# Mutating a minibinder against a bacterial cytidyltransferase-like domain-containing protein

The target is a bacterial cytidyltransferase-like domain-containing protein.

Target sequence: MTKPWGMVHGRFQPFHNEHFDYVLRGLSRCHNLVVGITNPEPSEYIAQPESQHRHQPDANLYSFFQRVQMVRQSLLDIGVHLDRVSFVPFHIFTPEKWEFYLPDAKATTQFVRVFSPWEEKKVQLFRNYGFQIEILDRGATKNVEGTGVRNLMLSGGDWRSKVPTGTAIVIDRIEQGLL

Starting binder sequence: MDYEAEGAYFKLMFLLQMGAKYVKKNKDKIKEGEKNFKKLPKEEYELALEFLRNNPEKAKEVLEFIEKYGLEKFLEARGEDEEKLLEILKEISR

Modelled complex:
Amino acid sequence: MTKPWGMVHGRFQPFHNEHFDYVLRGLSRCHNLVVGITNPEPSEYIAQPESQHRHQPDANLYSFFQRVQMVRQSLLDIGVHLDRVSFVPFHIFTPEKWEFYLPDAKATTQFVRVFSPWEEKKVQLFRNYGFQIEILDRGATKNVEGTGVRNLMLSGGDWRSKVPTGTAIVIDRIEQGLL
Amino acid sequence: MDYEAEGAYFKLMFLLQMGAKYVKKNKDKIKEGEKNFKKLPKEEYELALEFLRNNPEKAKEVLEFIEKYGLEKFLEARGEDEEKLLEILKEISR
């Protein structure tokens, strides 16, 4: 049966081909898809006085707004009508914030892929909060990773083949100072 | 609405978009590089075709995309499922 709300999530730094496959799989399994973008604000790291507030700048190249544009453009490029898609900041390890951004948990299925103990922790948080859960993949290996794409970008390698056309368009606009 | 069939159609469009990039970059090596190019499961081609039979205007758009970016030989070289897809798109678009 088609679910009223489904949710996928990711950091999307940048949005790449494995992310897009994941998003499209979620979209095919629900009436309305919520795309949660994790680590939405760098400033949330500053709220922990003991943490030194140090982040890896090469791992957080693009703002929440820019990452929304990557996903949005990629969907538009293949003919998806965005009236079925919502974009939200997703503080994945701060469940007390979820009520402000997410649909009711009882009406929402979290689509997850489980490749490591890290994703198992996410599944436990979702289950404890009351989300329905559907595991789309379970395995030890990813085909494309954000670190690999970022390394290609830094080296001048072929990163464009690893991302949807919409991501490349948005990155080009960002580099031109247009976004 | 059959979101599974529509979703298969979107996955097909994503495949064709990647194919267009590949063909542009690898004109002389199409057959050599295609082994590592992403494939959809057979069932997803069938679902995409189901969607396109019910949406013939979109089938025309897909065929136009294939012609614009020169994907006909690329699809024929990939296998039976892709060759059948091309034949059926031409039938729907008549």

All structures and outcomes described here are computed predictions that have not been verified by measurement.

## Trial 1: K11H, K21H, K25N

Annotation for K11H/K21H/K25N: predicted to be affinity-reducing. In the parent sequence, binder K21 hydrogen-bonds to target T165 and to the backbone of target R160 and V163. The shorter histidine only grazes this region, and N25 loses the salt bridge to target D158. Binder H11 gains a hydrogen bond to target D21, apparently too little to compensate. The starting design remains the parent.

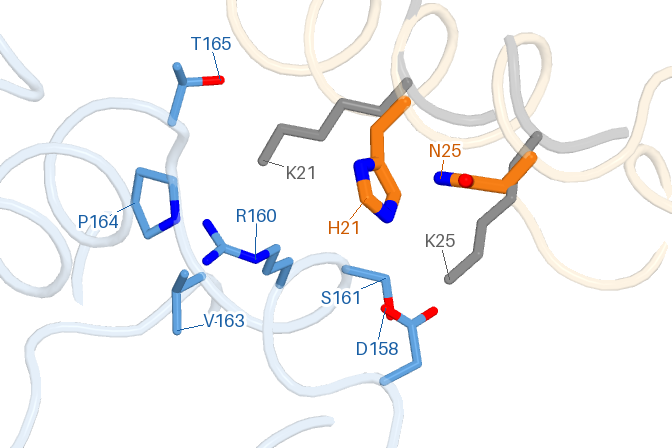
K21H and K25N near target D158, R160, V163 and T165, with old side chains gray, new ones orange and target residues blue. In every panel, a dashed line is a polar contact in that particular model; the description keeps to bonds found in a majority of the models.

## Trial 2: Y3E, M13Q, M18Q

In the Y3E/M13Q/M18Q variant, the predicted interaction with the target is greatly weakened. No reliable binding arrangement emerges. The parent's Y3 lies against target T2, S28, C30, H31 and R84 and hydrogen-bonds to H31, while its M13 contacts target I78. Replacing both with polar side chains may remove too much packing surface. Binder M18 has only a marginal contact to lose.

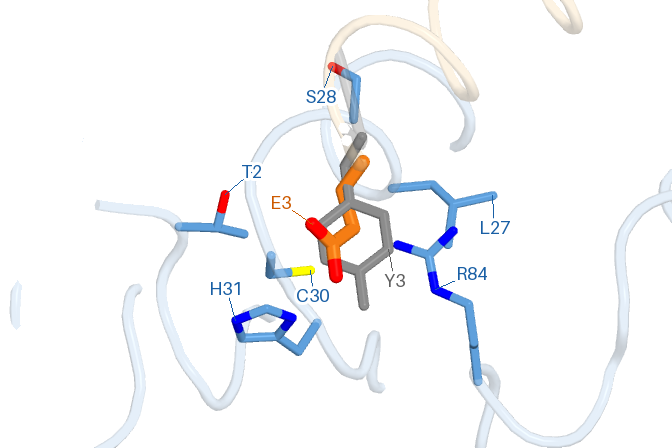
Y3E with target T2, S28, C30, H31 and R84.

## Trial 3: E6W, M18S, K21T

The E6W/M18S/K21T mutations severely compromise predicted affinity for the target. The variant cannot be placed with confidence. Tryptophan cannot reproduce the salt bridge from binder E6 to target R84, and threonine is probably too short for the hydrogen bonds of binder K21. Either loss could matter, and the effect of M18S cannot be separated.

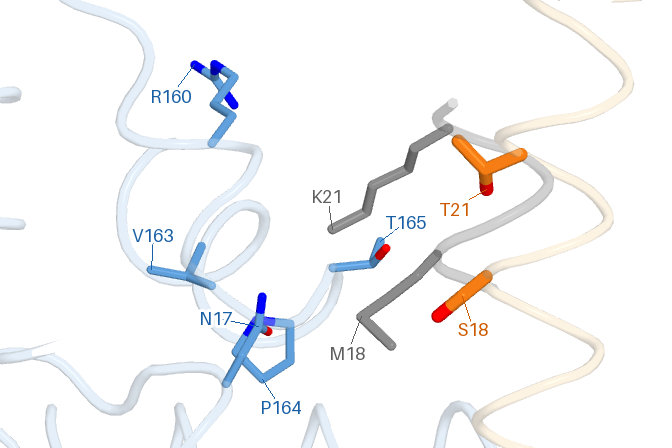
K21T and M18S with target N17, R160, V163 and T165.

## Trial 4: E6Q, F10L, M13L

For the E6Q/F10L/M13L variant, the computed strength of binding shrinks sharply. Binder F10 covers target L27, I78, G79 and V80, whereas leucine reaches only I78 and V80. Binder Q6 reduces the salt bridge with target R84 to a hydrogen bond, and L13 still meets target I78.

Elsewhere, binder K21 loses its bond to target R160, while binder K11 and F14 gain contacts with target D21 and P164, respectively. Thinner hydrophobic coverage and the lost charge pair at R84 plausibly outweigh these gains.

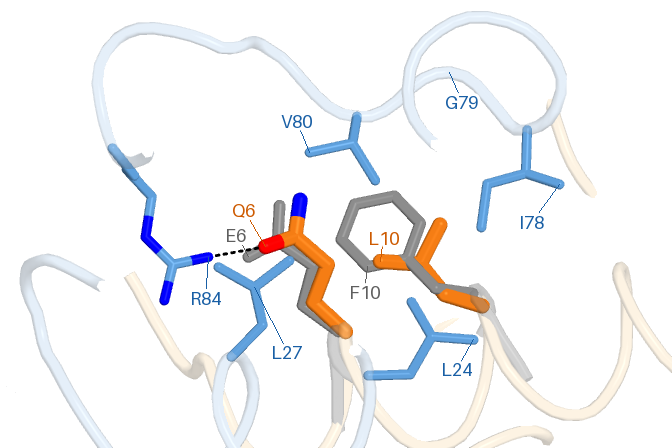
F10L and E6Q with target L27, I78, G79, V80 and R84.

## Trial 5: K11F, Q17M, K21H

Annotation for K11F/Q17M/K21H: predicted to be strongly affinity-reducing. The model finds no convincing complex. Binder Q17 and K21 both hydrogen-bond to target T165 in the parent. Methionine lacks glutamine's amide and histidine lacks lysine's reach, so this polar attachment may fail. The contribution of K11F, beside target L24 and R25, is unresolved.

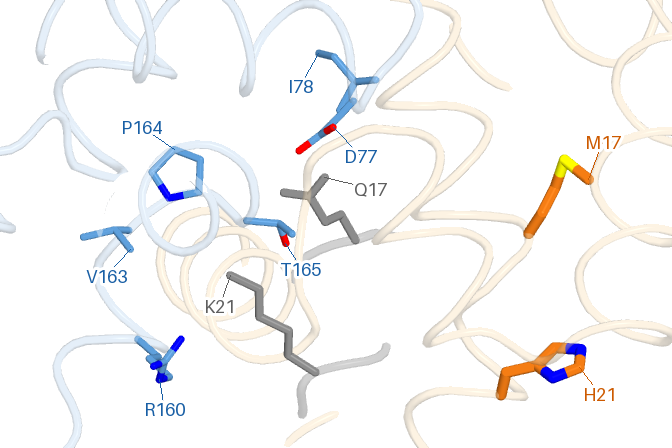
K21H and Q17M laid onto the parent's pose, with target R160, V163 and T165.

## Trial 6: K11R, F14A, N54E

In the K11R/F14A/N54E variant, the modelled interaction with the target is strengthened. Binder R11 retains lysine's contacts with target L24 and R25 and adds a salt bridge to target D21. Its long reach and broad charged head suit this acidic partner, although it stays near the positive R25.

Binder A14 gives up phenylalanine's contacts with target N17 and L24 but keeps F20. Binder F10 shifts from target L27 to L24, perhaps using the vacated room, and binder M1 picks up target H31. Position 54 has no stable contact before or after. The new salt bridge and repacking are both plausible causes, and all three mutations enter the parent sequence.

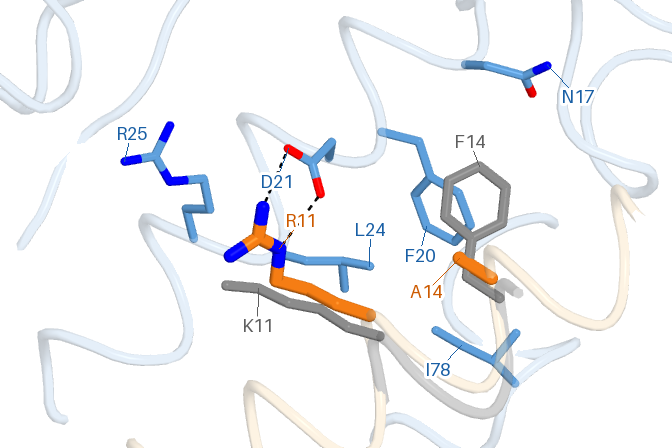
K11R and F14A with target N17, F20, D21, L24 and R25.

## Trial 7: Y3L, Q17I, E34Y

The Y3L/Q17I/E34Y mutations heavily compromise computed affinity for the target. The binder's placement becomes uncertain. In this parent, Q17 only brushes the target and E34 has no lasting contact, which makes Y3L the leading suspect. Leucine is hydrophobic but offers neither tyrosine's flat ring nor a side-chain hydrogen bond to target H31.

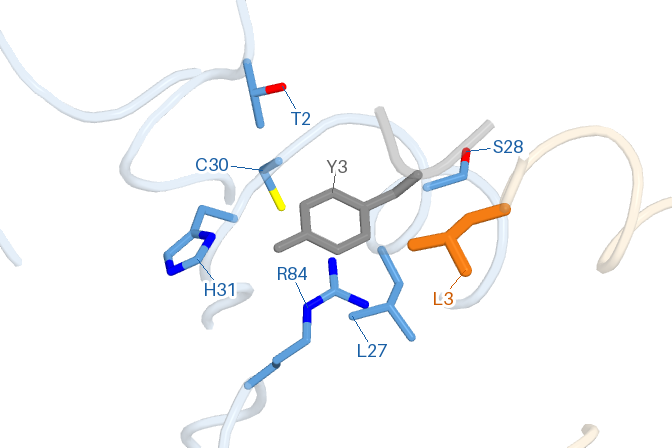
Y3L laid onto the parent's pose, with target T2, S28, C30, H31 and R84.

## Trial 8: E6P, R11Q, Q17A

For the E6P/R11Q/Q17A variant, the expected strength of binding falls steeply. No dependable pose is found. The mutations remove the charges that pair binder E6 with target R84 and binder R11 with target D21. Proline may also distort the first helix, which carries most of the interface. Q17A removes only light contacts.

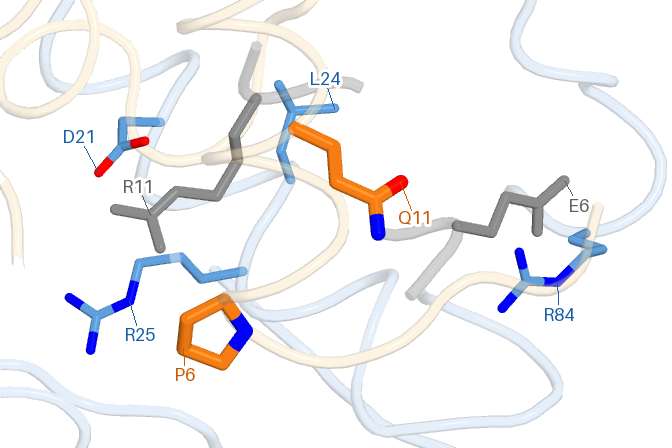
R11Q and E6P laid onto the parent's pose, with target D21, L24, R25 and R84.

## Trial 9: E6D, F10M, K25L

Annotation for E6D/F10M/K25L: predicted to be strongly affinity-reducing. The model does not settle on a binding mode. Aspartate keeps the charge of binder E6 but may fall short of target R84. Flexible methionine may cover target L24, I78, G79 and V80 less well than the ring of binder F10, and L25 cannot form a salt bridge with target D158.

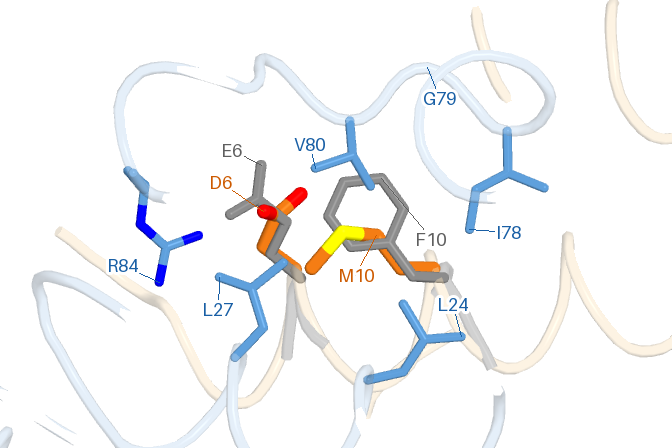
F10M and E6D with target L24, I78, G79, V80 and R84.

## Trial 10: E4M, E6Q, F10H

In the E4M/E6Q/F10H variant, the predicted interaction with the target is much weakened. The complex is too uncertain for its contacts to be read. Histidine keeps a ring at binder position 10, but a smaller, polar one that probably suits the hydrophobic patch around target I78 poorly. E6Q also removes the charge facing target R84, while binder E4 is peripheral.

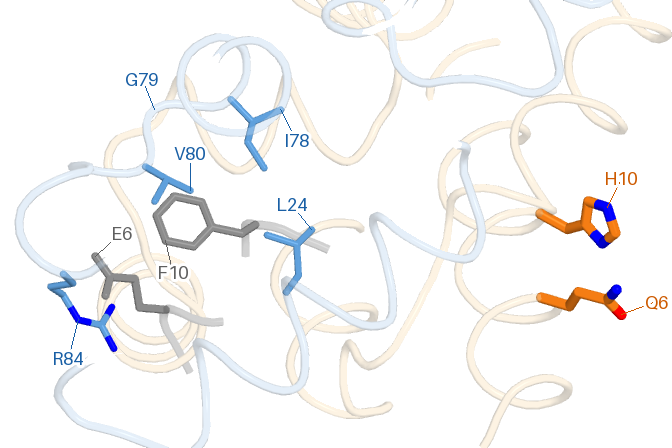
F10H and E6Q laid onto the parent's pose, with target L24, I78, G79, V80 and R84.

## Trial 11: M13Q, Q17L, K21E

The M13Q/Q17L/K21E mutations compromise predicted affinity for the target. Binder Q13 still rests against target I78, and L17 contacts target D77. Binder E21, however, loses all of lysine's hydrogen bonds and only skims target T165. A carboxylate cannot donate to backbone carbonyls such as those of target R160 and V163, a likely reason for the decline. Binder F10 also loses touch with target L24.

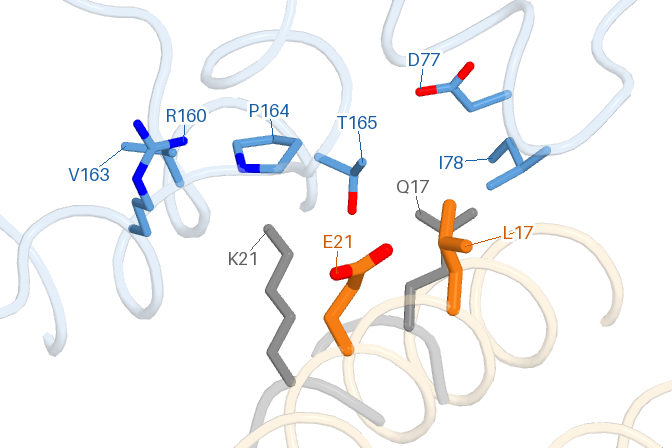
K21E and Q17L with target D77, R160, V163 and T165.

## Trial 12: R11W, M18F, K21Y

For the R11W/M18F/K21Y variant, the modelled strength of binding drops substantially. No trustworthy arrangement is obtained. Aromatic rings replace the binder cations that engage target D21 and the loop around target V163, as well as the methionine beside target N17. Lost polar bonds and crowding are both possible explanations.

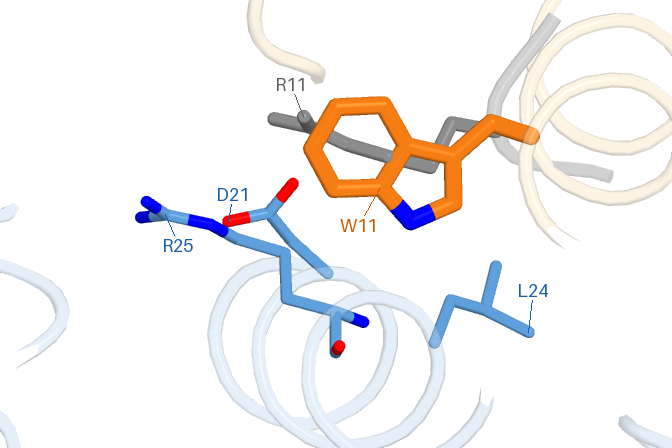
R11W with target D21, L24 and R25.

## Trial 13: R11F, K21R, K25R

Annotation for R11F/K21R/K25R: predicted to be strongly affinity-reducing. Binder F11 lies against target D21, L24 and R25 but forms no salt bridge. Binder R21 keeps the bonds to the target backbone while losing the one to T165, and binder R25 still pairs with target D158. Binder M1, Y3 and F10 each shed a contact. The lost polar bonds may contribute, but these modest changes do not fully explain so large a decline.

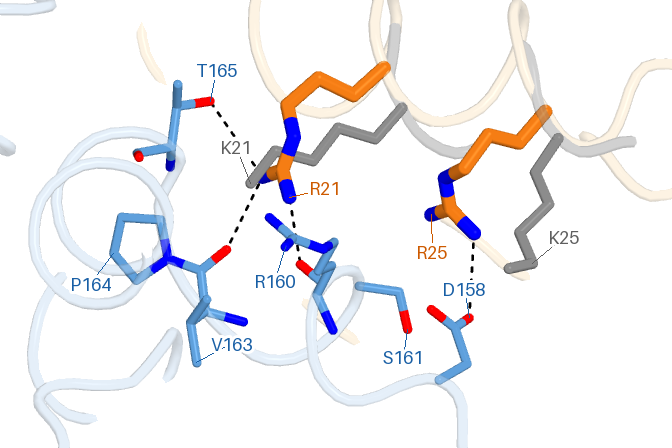
K21R and K25R with target D158, R160, V163 and T165.

## Trial 14: M1R, M18Q, K35V

In the M1R/M18Q/K35V variant, the computed interaction with the target is strengthened. Binder position 1 exchanges packing against target H31 for a backbone hydrogen bond to target T2, which does not itself require arginine. Binder Q18 contacts target N17 as methionine does, perhaps as a better polar match. Position 35 makes no persistent contact in either form. The contacts offer no clear cause for the gain, and all three mutations join the parent sequence.

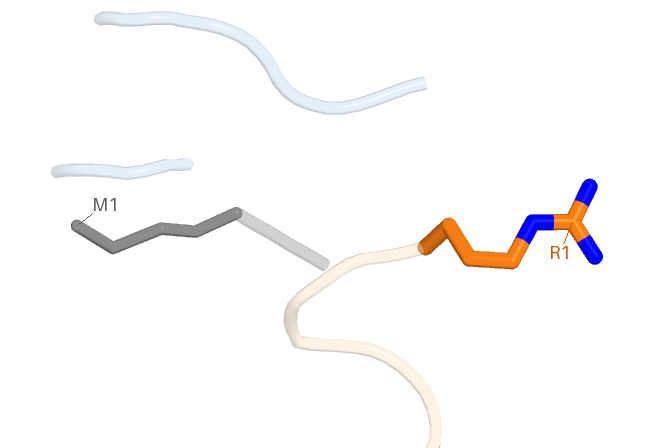
M1R with the old binder laid onto the new pose and no target residue near enough to draw.

## Trial 15: K25A, E32R, A77N

The K25A/E32R/A77N mutations are predicted to largely spare affinity for the target. Alanine removes the salt bridge from binder K25 to target D158, and binder positions 32 and 77 have no stable contacts before or after. That bridge therefore seems dispensable, unless the other mutations compensate indirectly. The parent sequence is unchanged.

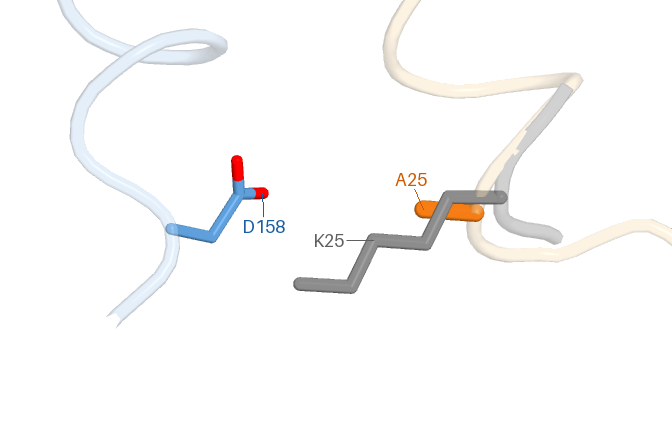
K25A with target D158.

## Trial 16: E4L, R11E, Q18R

For the E4L/R11E/Q18R variant, the predicted strength of binding shrinks. Binder E11 keeps contact with target L24 but loses R25 and the salt bridge to D21. Binder R18 takes over pairing with target D21, and L4 settles against target S28. Meanwhile, binder Y3 loses its hydrogen bond to target H31 and binder F10 leaves target L24. Supplying the bridge from another position apparently does not offset these losses.

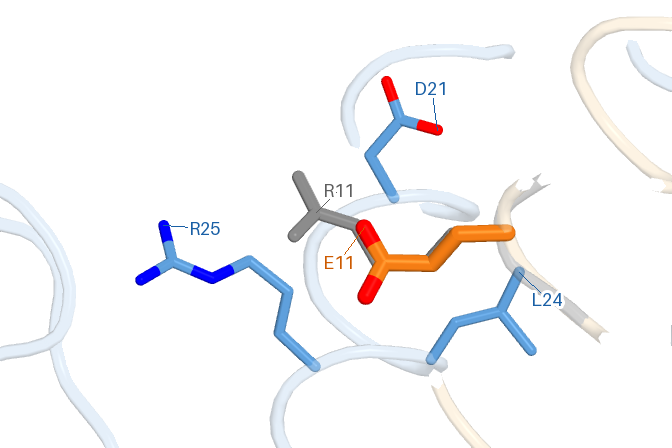
R11E with target D21, L24 and R25.

## Trial 17: F10L, R11E, Q18T

Annotation for F10L/R11E/Q18T: predicted to be strongly affinity-reducing. The model gives no credible placement. Leucine reduces the binder surface available to the patch around target I78, and glutamate puts a negative charge near target D21. Unlike in the previous trial, binder position 18 offers no replacement cation, which may deepen the loss.

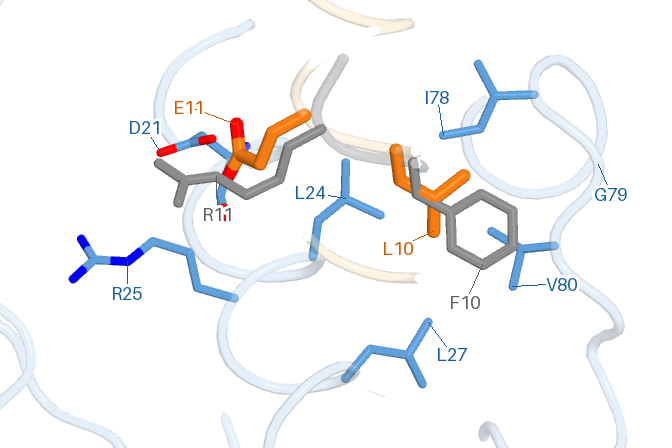
R11E and F10L laid onto the parent's pose, with target D21, L24, R25, I78 and V80.

## Trial 18: E6Q, A14F, Q17Y

In the E6Q/A14F/Q17Y variant, the expected interaction with the target is greatly weakened. Binder F14 reaches target N17, F20, L24 and P164, and Q6 hydrogen-bonds to target R84, which E6 only grazes in this parent. However, binder Y17 loses glutamine's hydrogen bond to the target T165 backbone. Binder F10 and M13 lose target L24 and I78, respectively, and Y3 loses its hydrogen bond. The added rings may gain local contact at the cost of seating the whole helix.

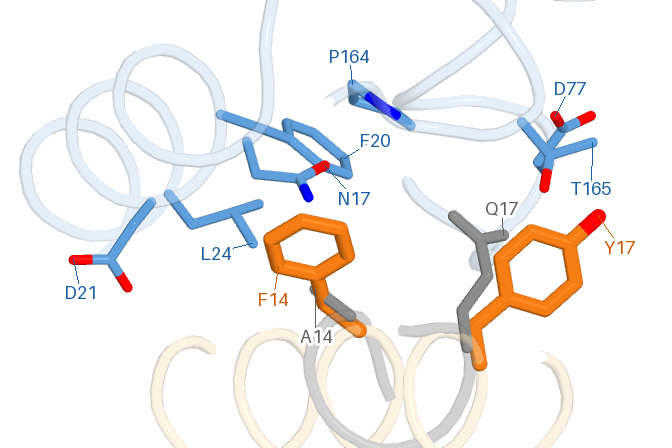
A14F and Q17Y with target N17, F20, L24, D77, P164 and T165.

## What the target wants from a binder

The best design by prediction comes from trial 14 and carries M1R, K11R, F14A, M18Q, K35V and N54E.

Final binder sequence: RDYEAEGAYFRLMALLQQGAKYVKKNKDKIKEGEVNFKKLPKEEYELALEFLRENPEKAKEVLEFIEKYGLEKFLEARGEDEEKLLEILKEISR

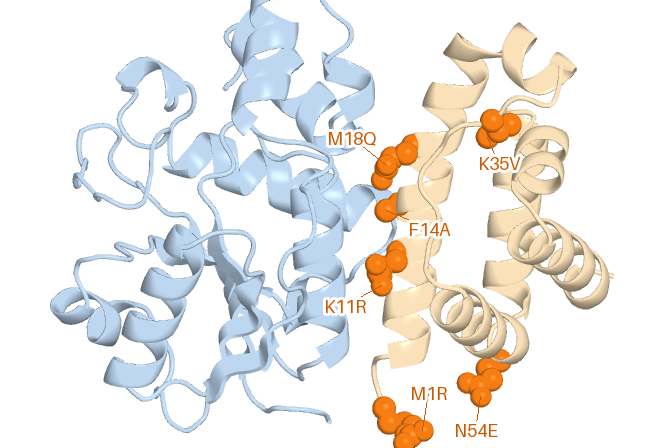
The final complex, with the target pale blue, the binder pale orange and side chains that differ from the start as orange spheres.

Because every trial combines mutations, preferences at single positions are inferences. The predictions favor two aromatic anchors on the binder: Y3 against the target surface around H31, and F10 over target L24, I78, G79 and V80. Binder M13 adds hydrophobic contact with I78. A small residue at binder position 14, facing target F20, may leave room for this packing.

Among the binder's polar positions, the predictions favor arginine at 11 to pair with target D21, and lysine at 21 to donate hydrogen bonds to target R160, V163 and T165. Glutamine suits positions 17 and 18, beside target T165 and N17. Binder E6 is worth keeping near target R84: its final contact is light, but every variant replacing it fares much worse. The salt bridge from binder K25 appears optional.

The predictions disfavor smaller or more polar replacements for the two anchors, acidic residues at binder positions 11 and 21, and extra aromatic bulk along the binding face of the first helix.